# Minibinder mutants against a Dothideomycetes Nudix hydrolase

The target was a Nudix hydrolase domain-containing protein from Dothideomycetes.

Target sequence: MTEAERPKIGVGVIIHDNAGNIVMGERAGSHGAGTLQCPGGHLEYGESFAETAAREVLEETGLEVGNIKFLTATNDVFGEGKHYVTIFVTCTITGDNKTPMPMEPHKCAAWSWIPWTQMWAWAGEQAKAEQEGKEVQKNLFLPLVNLWREYPEMKDALVGR

Starting binder: SWQDLSREELVAYIRRQKRERIMRRLRRALEAGDLERAAEILDDVLNPDNDPYDDSVKDLQEV

Folding the sequences together gives this model.
């Protein structure tokens, strides 16, 4: 019996430095190539959100993280039969190494610290251009633009963290 | 801990852990007789490039 296609669950990981900066990198490969993302990946069967976040961050950046807290969820319809719910979590680096490394260079060749406020401004600019019927190459990975659209209060998400 | 490993050793460890995790999930699906899930896992391994949240196996299979 064939089941109807269903959304999958992703986890997007906001690694912050307690100074308003987050780890971001430019996607490489076929899907979303050229857009800026946070580390992240599939929620796997049996994992908690925190387990997924820690595993994906280690695999993609080599960083050890903790203090993993749920932030929100976005509904991300990518088109072409691809639909995810993204669970966003926040976390901080708990290991001695504070420098993210491109552990999977074919997917992301470099990681940088980006101000949250800069990411938020980029998301807003992209969302408004799209809403005005302008075709633009997306500058951020879709779930980050949807974070801006769906949760304007998250502009201040890192305050007090 | 990873602090005691060279960069090359850390990369190798991470790649091995990803491979073992994928193989355990495939074995679990096969043991359950869930052939649709087993096929999905295998398809993800062989065709990872078009998934927004791909766990990427290209890095695991690079030689």
């Amino acid at each position: 019996m064939t089941e109807a296609e269903r959304p999958k669950i992703g986890v997007g990981v906001i690694i912050h430095d307690n100074a308003g900066n987050i780890v971001m990198g430019e996607r490489a490969g076929s899907h979303g190539a050229g857009t800026l993302q946070c580390p992240g990946g599939h929620l796997e069967y049996g994992e908690s959100f925190a387990e997924t976040a820690a595993r994906e961050v280690l695999e993609e950046t080599g960083l050890e993280v903790g203090n993993i807290k749920f932030l929100t969820a976005t509904n991300d319809v990518f088109g072409e039969g691809k639909h995810y719910v993204t669970i966003f979590v926040t976390c901080t680096i708990t290991g001695d190494n504070k420098t993210p490394m491109p552990m999977e260079p074919h997917k992301c060749a470099a990681w940088s610290w980006i101000p949250w406020t800069q990411m938020w401004a980029w998301a807003g600019e992209q969302a408004k251009a799209e809403q005005e019927g302008k075709e633009v190459q997306k500058n951020l990975f879709l779930p980050l633009v949807n974070l801006w659209r769906e949760y304007p209060e998250m502009k201040d998400a890192l305050v007090g963290r | 801990s990873w602090q005691d490993l060279s960069r090359e050793e850390l990369v190798a460890y991470i790649r091995r852990q990803k491979r073992e995790r994928i193989m355990r999930r495939l074995r679990r699906a096969l043991e359950a007789g869930d052939l649709e899930r087993a096929a999905e896992i295998l398809d993800d391994v062989l065709n990872p490039d078009n998934d927004p949240y791909d766990d990427s196996v290209k890095d695991l299979q690079e030689v």

All structures and outcomes here are computed predictions, and none has been tested at the bench.

## 1. R21Y+D55P

According to the prediction, R21Y+D55P made the binder worse at holding the target. It put an aromatic ring in place of a helix 1 arginine and a proline in place of a loop aspartate. Neither sequence could be placed reliably on the target, so no contacts explained the loss. The starting binder remained the working design.

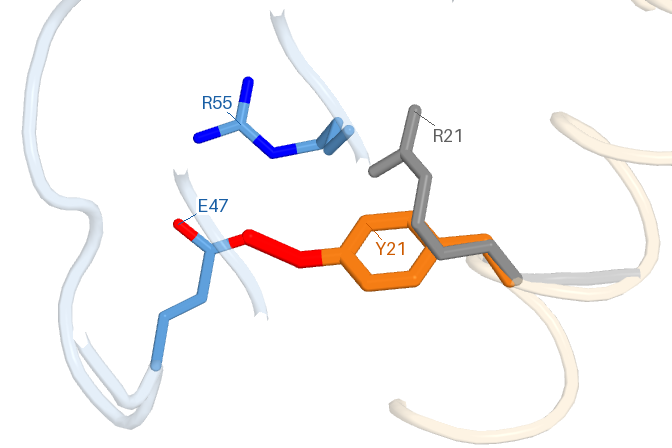
R21Y near target Glu47 and Arg55, with the old binder laid onto the new pose (old side chain gray, new one orange, target residues blue). Only one of the repeated predictions is pictured each time, with dashes for its possible hydrogen bonds; some don't hold up in repeat predictions, and the text doesn't count them.

## 2. W2L+R7Y

The binder with W2L+R7Y was expected to bind more avidly than the starting one, and it became the working design. It now had a well-defined position on the target. Leu2, in the N-terminal loop, rested against target Leu58. Tyr7, in helix 1, lay against target Met101 and Met103 and hydrogen-bonded to the backbone of target Pro102. This largely nonpolar patch plausibly suited both new residues, though their contributions were not separated.

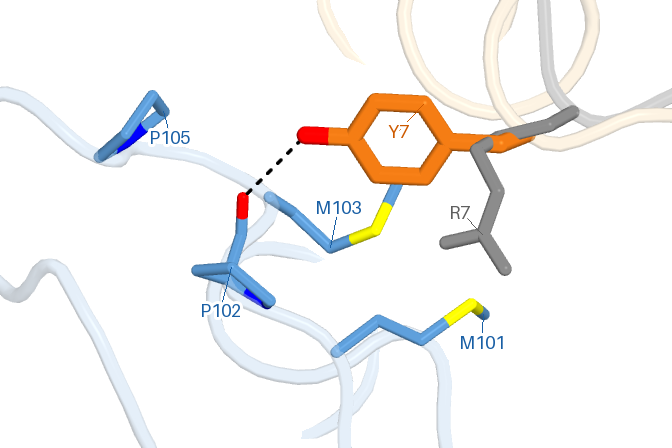
R7Y with target Met101, Pro102, Met103 and Pro105.

## 3. K58D

The modelled interface for K58D was about as good as that of the working design, which kept Lys58. Both side chains leaned on target His106 from helix 3, and aspartate added a hydrogen bond to it. Elsewhere, binder Ser56 gained a hydrogen bond to target Lys107, but other links went, including binder Asp51's salt bridge to target Lys8. The changes may have cancelled out.

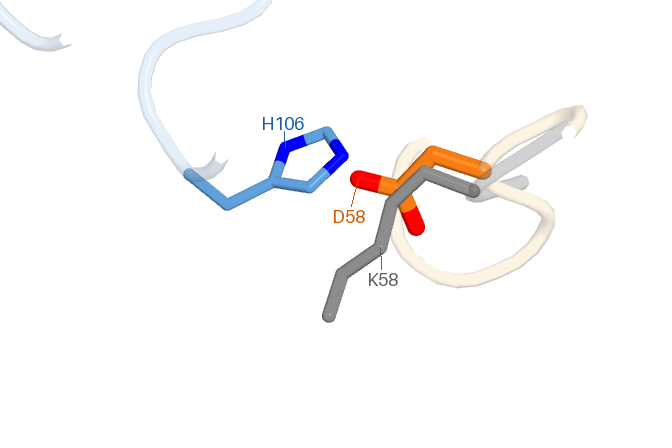
K58D beside target His106.

## 4. I14V+D44R

As I read the prediction, I14V+D44R was a gain for binding, and both mutations were carried forward. In helix 1, Val14 touched target Leu58, Glu59 and Met103, just as isoleucine had. In helix 2, Asp44 had lacked a stable partner, whereas Arg44 reached target His42 and formed a salt bridge with target Glu44. A long, positive side chain meeting an acidic one offered a plausible explanation, but neither mutation was tried alone.

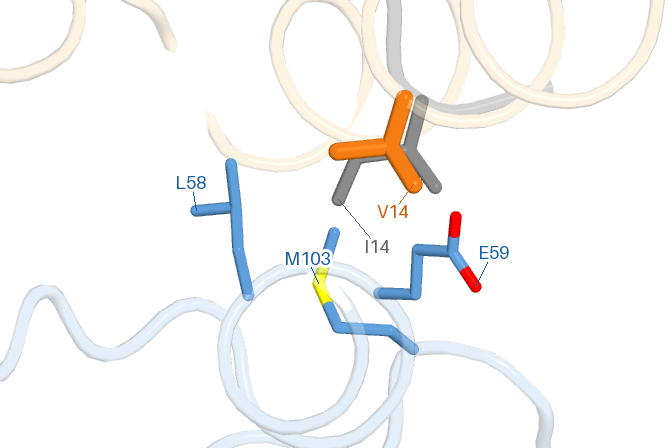
I14V with target Leu58, Glu59 and Met103.

## 5. Q3S

Q3S was predicted to leave the binder no better or worse at holding the target, and was not kept. Binder Gln3, in the N-terminal loop, had rested on target Asp96, while the shorter serine only grazed target Glu64 and Asp96. The glutamine contact apparently counted for little.

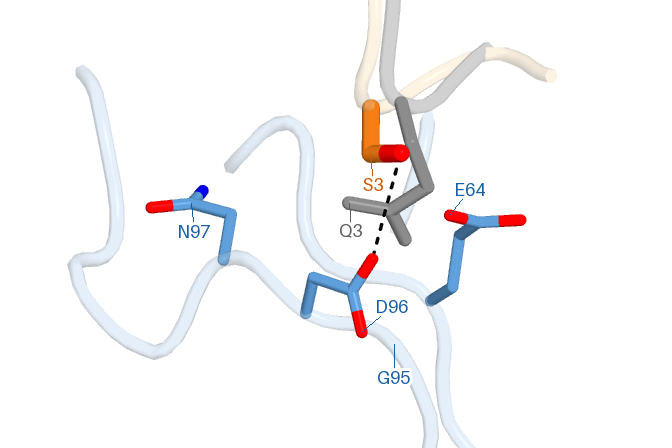
Q3S with target Glu64, Gly95, Asp96 and Asn97.

## 6. V14A

With V14A, the binder was expected to bind about as avidly as the working design, so Val14 stayed. Trimming this helix 1 side chain to a methyl group removed its contact with target Leu58 and left it just brushing target Glu59 and Met103. Close packing here seemed dispensable.

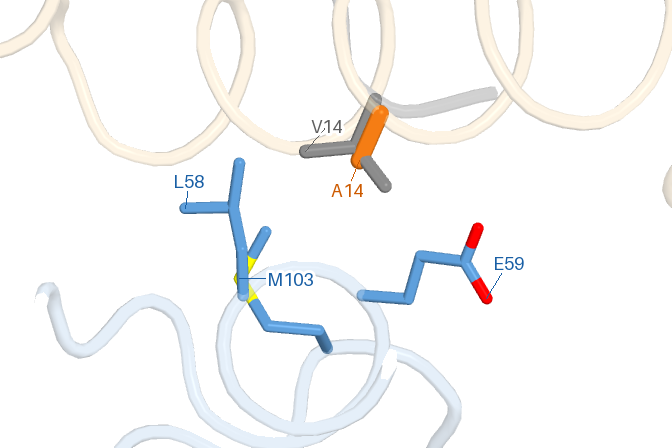
V14A with target Leu58, Glu59 and Met103.

## 7. E36G+D54V

The computed interface for E36G+D54V was roughly level with the working design's, and the pair was set aside. Gly36 removed a helix 2 negative charge that had sat near target Glu3. In the loop, Val54 kept aspartate's packing and backbone hydrogen bond with target Lys107, which also gained a salt bridge from binder Asp59. A backbone bond needs no particular side chain, which may explain the tolerance for valine.

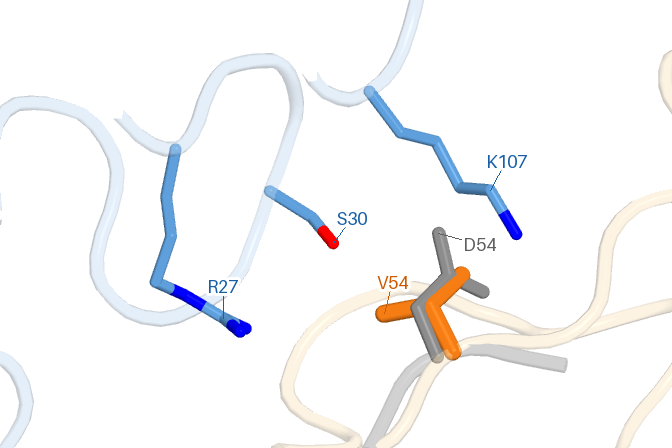
D54V with target Arg27, Ser30 and Lys107.

## 8. Y53S+D55R

To my eye, Y53S+D55R was a large loss for predicted binding, and it was dropped. Binder Tyr53 had reached from the loop into a pocket lined by target Gly10, Gly40, Gly41, His42, Tyr84 and Phe141, hydrogen-bonding to target Thr86. Serine touched only Gly41 there. Binder Asp55 had sat near target Glu44 and Glu56, yet arginine paired with neither and merely skimmed target Arg27.

The binder shifted, and its Pro52 lost contact with target His31 and Lys82. Emptying the pocket was a likely cause, though D55R could have contributed.

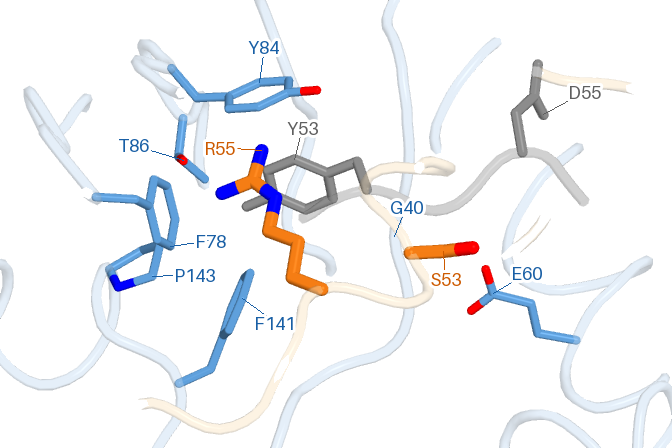
Y53S+D55R with target residues including Gly40, Tyr84, Thr86 and Phe141.

## 9. D49Q

According to the prediction, D49Q made no real difference to the binder's hold, so Asp49 stayed. The backbone of this loop residue had hydrogen-bonded to that of target His31, while glutamine made only glancing contact with target Gly29, Ser30 and His31. New contacts, such as a backbone hydrogen bond from binder Ser56 to target Lys107, may have compensated.

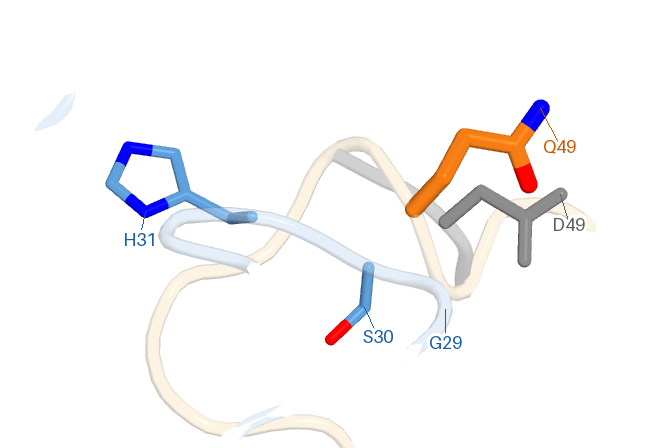
D49Q with target Gly29, Ser30 and His31.

## 10. R15K

The R15K mutant was expected to bind about as avidly as the working design, and was not adopted. Arg15, in helix 1, had only brushed target Met103 and Pro105, and lysine found no lasting partner. The swap preserved the charge and seemingly gave up little.

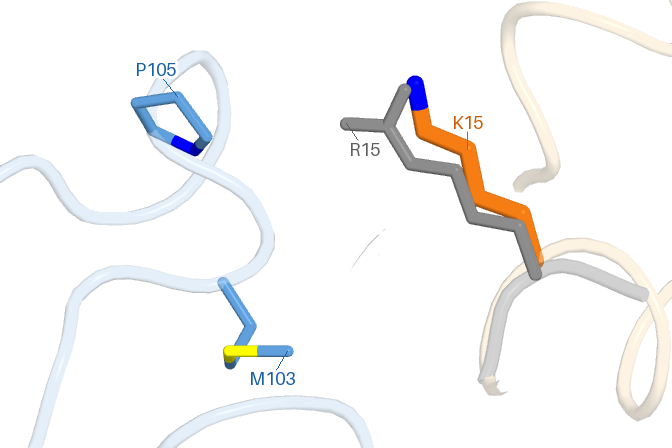
R15K with target Met103 and Pro105.

## 11. P52I+Y53M

For P52I+Y53M, the predicted interface was on a par with the working design's, and neither loop mutation was kept. Like proline, Ile52 nestled against target His31, Phe78, Lys82, Tyr84 and Phe141, with a backbone hydrogen bond to target Arg27. Met53 still touched target Gly41, His42 and Tyr84, but lost tyrosine's other packing and its hydrogen bonds. A sizeable nonpolar side chain appeared to be enough for this pocket.

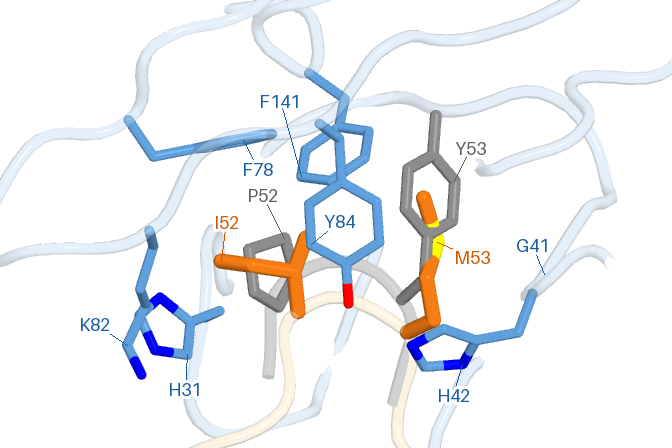
P52I+Y53M with target His31, Gly41, His42, Phe78, Lys82, Tyr84 and Phe141.

## 12. L10I+R44Y

The way I read it, L10I+R44Y was a heavy loss for predicted binding, and it was discarded. Leu10, in helix 1, had lain against target Gly62 and Met103, while binder Arg44 had paired with target Glu44. The mutant had no dependable placement on the target. Tyrosine cannot form that salt bridge, and β-branched isoleucine fits differently from leucine, so either mutation could have been responsible.

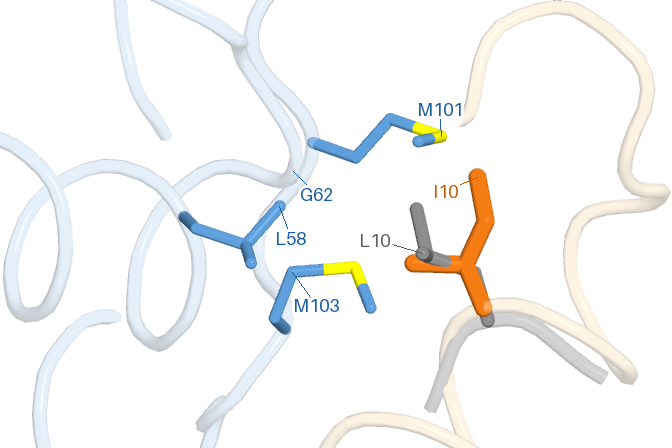
L10I with target Leu58, Gly62, Met101 and Met103.

## 13. S56T

In the prediction, S56T left the binder's hold about where it was, so Ser56 stayed. This loop serine had been in faint contact with target His106 and Lys107, and threonine made a backbone hydrogen bond to the latter. Meanwhile, binder Asp59 lost both its contact with target His106 and its unfavorable closeness to target Glu104, perhaps an even trade.

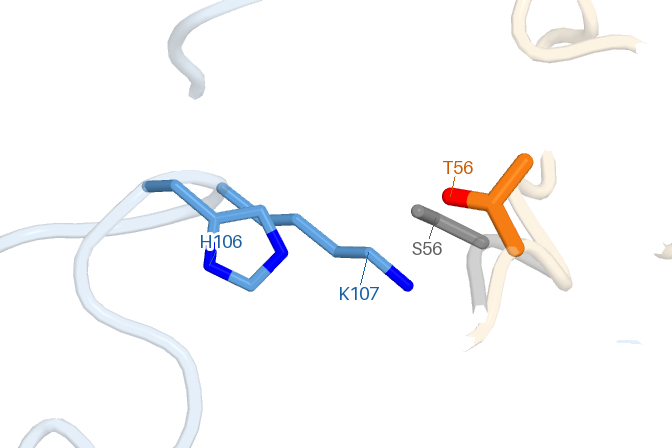
S56T with target His106 and Lys107.

## 14. Q3D+E20K

The binder with Q3D+E20K was expected to bind about as avidly as the working design, which went unchanged. Asp3 kept glutamine's contact with target Asp96 but brought a negative charge near that residue and target Glu64. Position 20, in helix 1, had no consistent target contact with either charge. Any repulsion was presumably mild or offset.

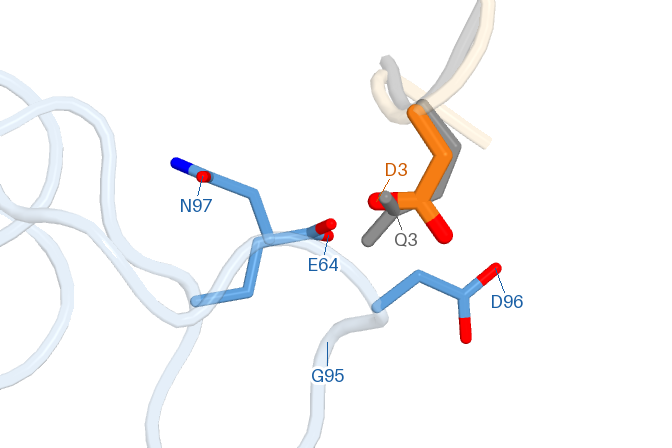
Q3D with target Glu64, Gly95, Asp96 and Asn97.

## 15. V14K+Y53V

The modelled interface for V14K+Y53V was far worse than the working design's, and the pair was rejected. No reliable binding arrangement remained. Lysine put a long, charged side chain where binder Val14 had met target Leu58, Glu59 and Met103, and valine was probably too short for the pocket that binder Tyr53 had filled. The two effects could not be separated.

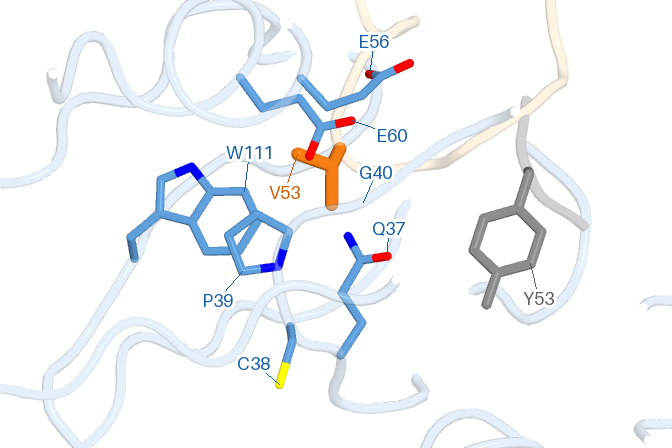
Y53V, with the mutant laid onto the earlier design's pose, near target residues including Pro39, Gly40, Glu56 and Glu60.

## 16. Y53W+Q61E

As I saw it, Y53W+Q61E was a non-event for predicted binding, and it was not carried forward. Trp53 filled much the same pocket as tyrosine and still hydrogen-bonded to target Thr86, gaining contact with target Gly12 while losing target His42. Position 61, in helix 3, had no regular partner before or after. The pocket seemed to accept a larger ring without rewarding it.

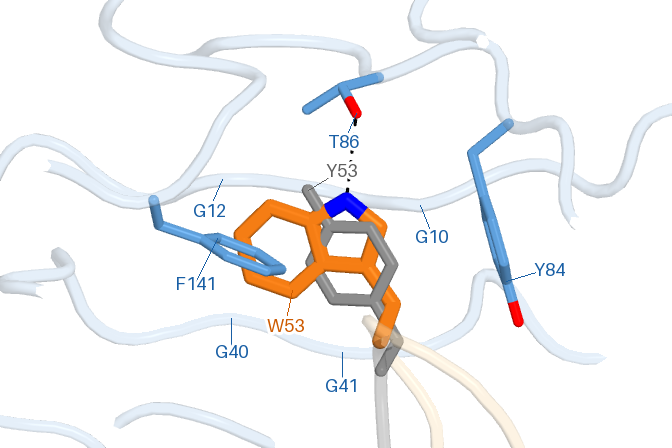
Y53W with target Gly10, Gly12, Gly40, Gly41, Tyr84, Thr86 and Phe141.

## 17. D51W

According to the prediction, D51W made the binder far better at holding the target, and it joined the working design. In the loop, Asp51 had hydrogen-bonded to target His42 and Tyr84. Tryptophan gave up those bonds and lay against target Lys8 and Lys82, whose long aliphatic stems can suit a broad indole ring.

Nearby, target Lys107 gained a salt bridge from binder Asp54 and a backbone hydrogen bond from binder Ser56, although binder Tyr53 lost its backbone bond to target His42. The gain belonged to this single mutation, probably through added packing and a resettled loop.

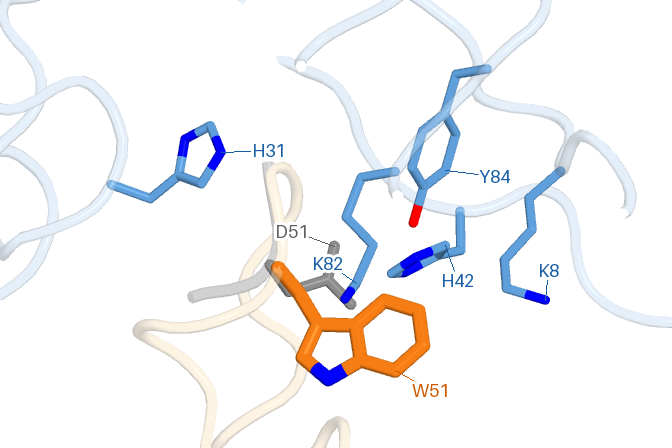
D51W with target Lys8, His31, His42, Lys82 and Tyr84.

## What the predictions favor

The best design carried W2L+R7Y+I14V+D44R+D51W. It had a confidently modelled interface and was predicted to bind far better than the starting binder.

Final sequence: SLQDLSYEELVAYVRRQKRERIMRRLRRALEAGDLERAAEILDRVLNPDNWPYDDSVKDLQEV

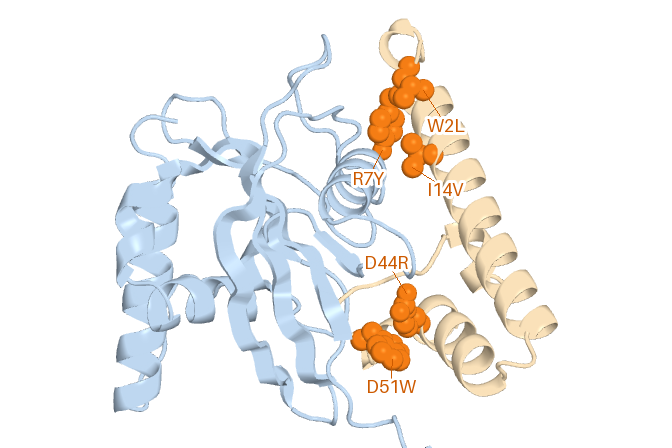
The whole final complex, with the target pale blue, the binder pale orange and side chains that differ from the start as orange spheres.

The predictions favor a binder loop with bulky, largely nonpolar residues: Trp51 against target Lys8 and Lys82, Pro52 against target Phe78, Tyr84 and Phe141, and a large residue at 53 in the glycine-lined pocket. Tyrosine served there, as did methionine and tryptophan in double mutants, the former alongside Ile52. Backbone hydrogen bonds to target Arg27 and Lys107 appear to steady this loop.

Toward the N-terminus, they favor binder Leu2, Tyr7 and Leu10 on the patch formed by target Leu58, Met101 and Met103. The target's acidic residues call for long, positive side chains: in the final model, binder Arg21, Arg25 and Arg44 paired with target Glu44, Arg21 also with target Glu59, and binder Lys18 with target Glu104. Binder positions 3, 15, 49, 56 and 58 tolerated the substitutions tried.

The predictions argue against short side chains at binder position 53 and against trading Arg21 or Arg44 for tyrosine. Those warnings all came from double mutants, so the accompanying D55R, V14K, D55P and L10I deserve caution too.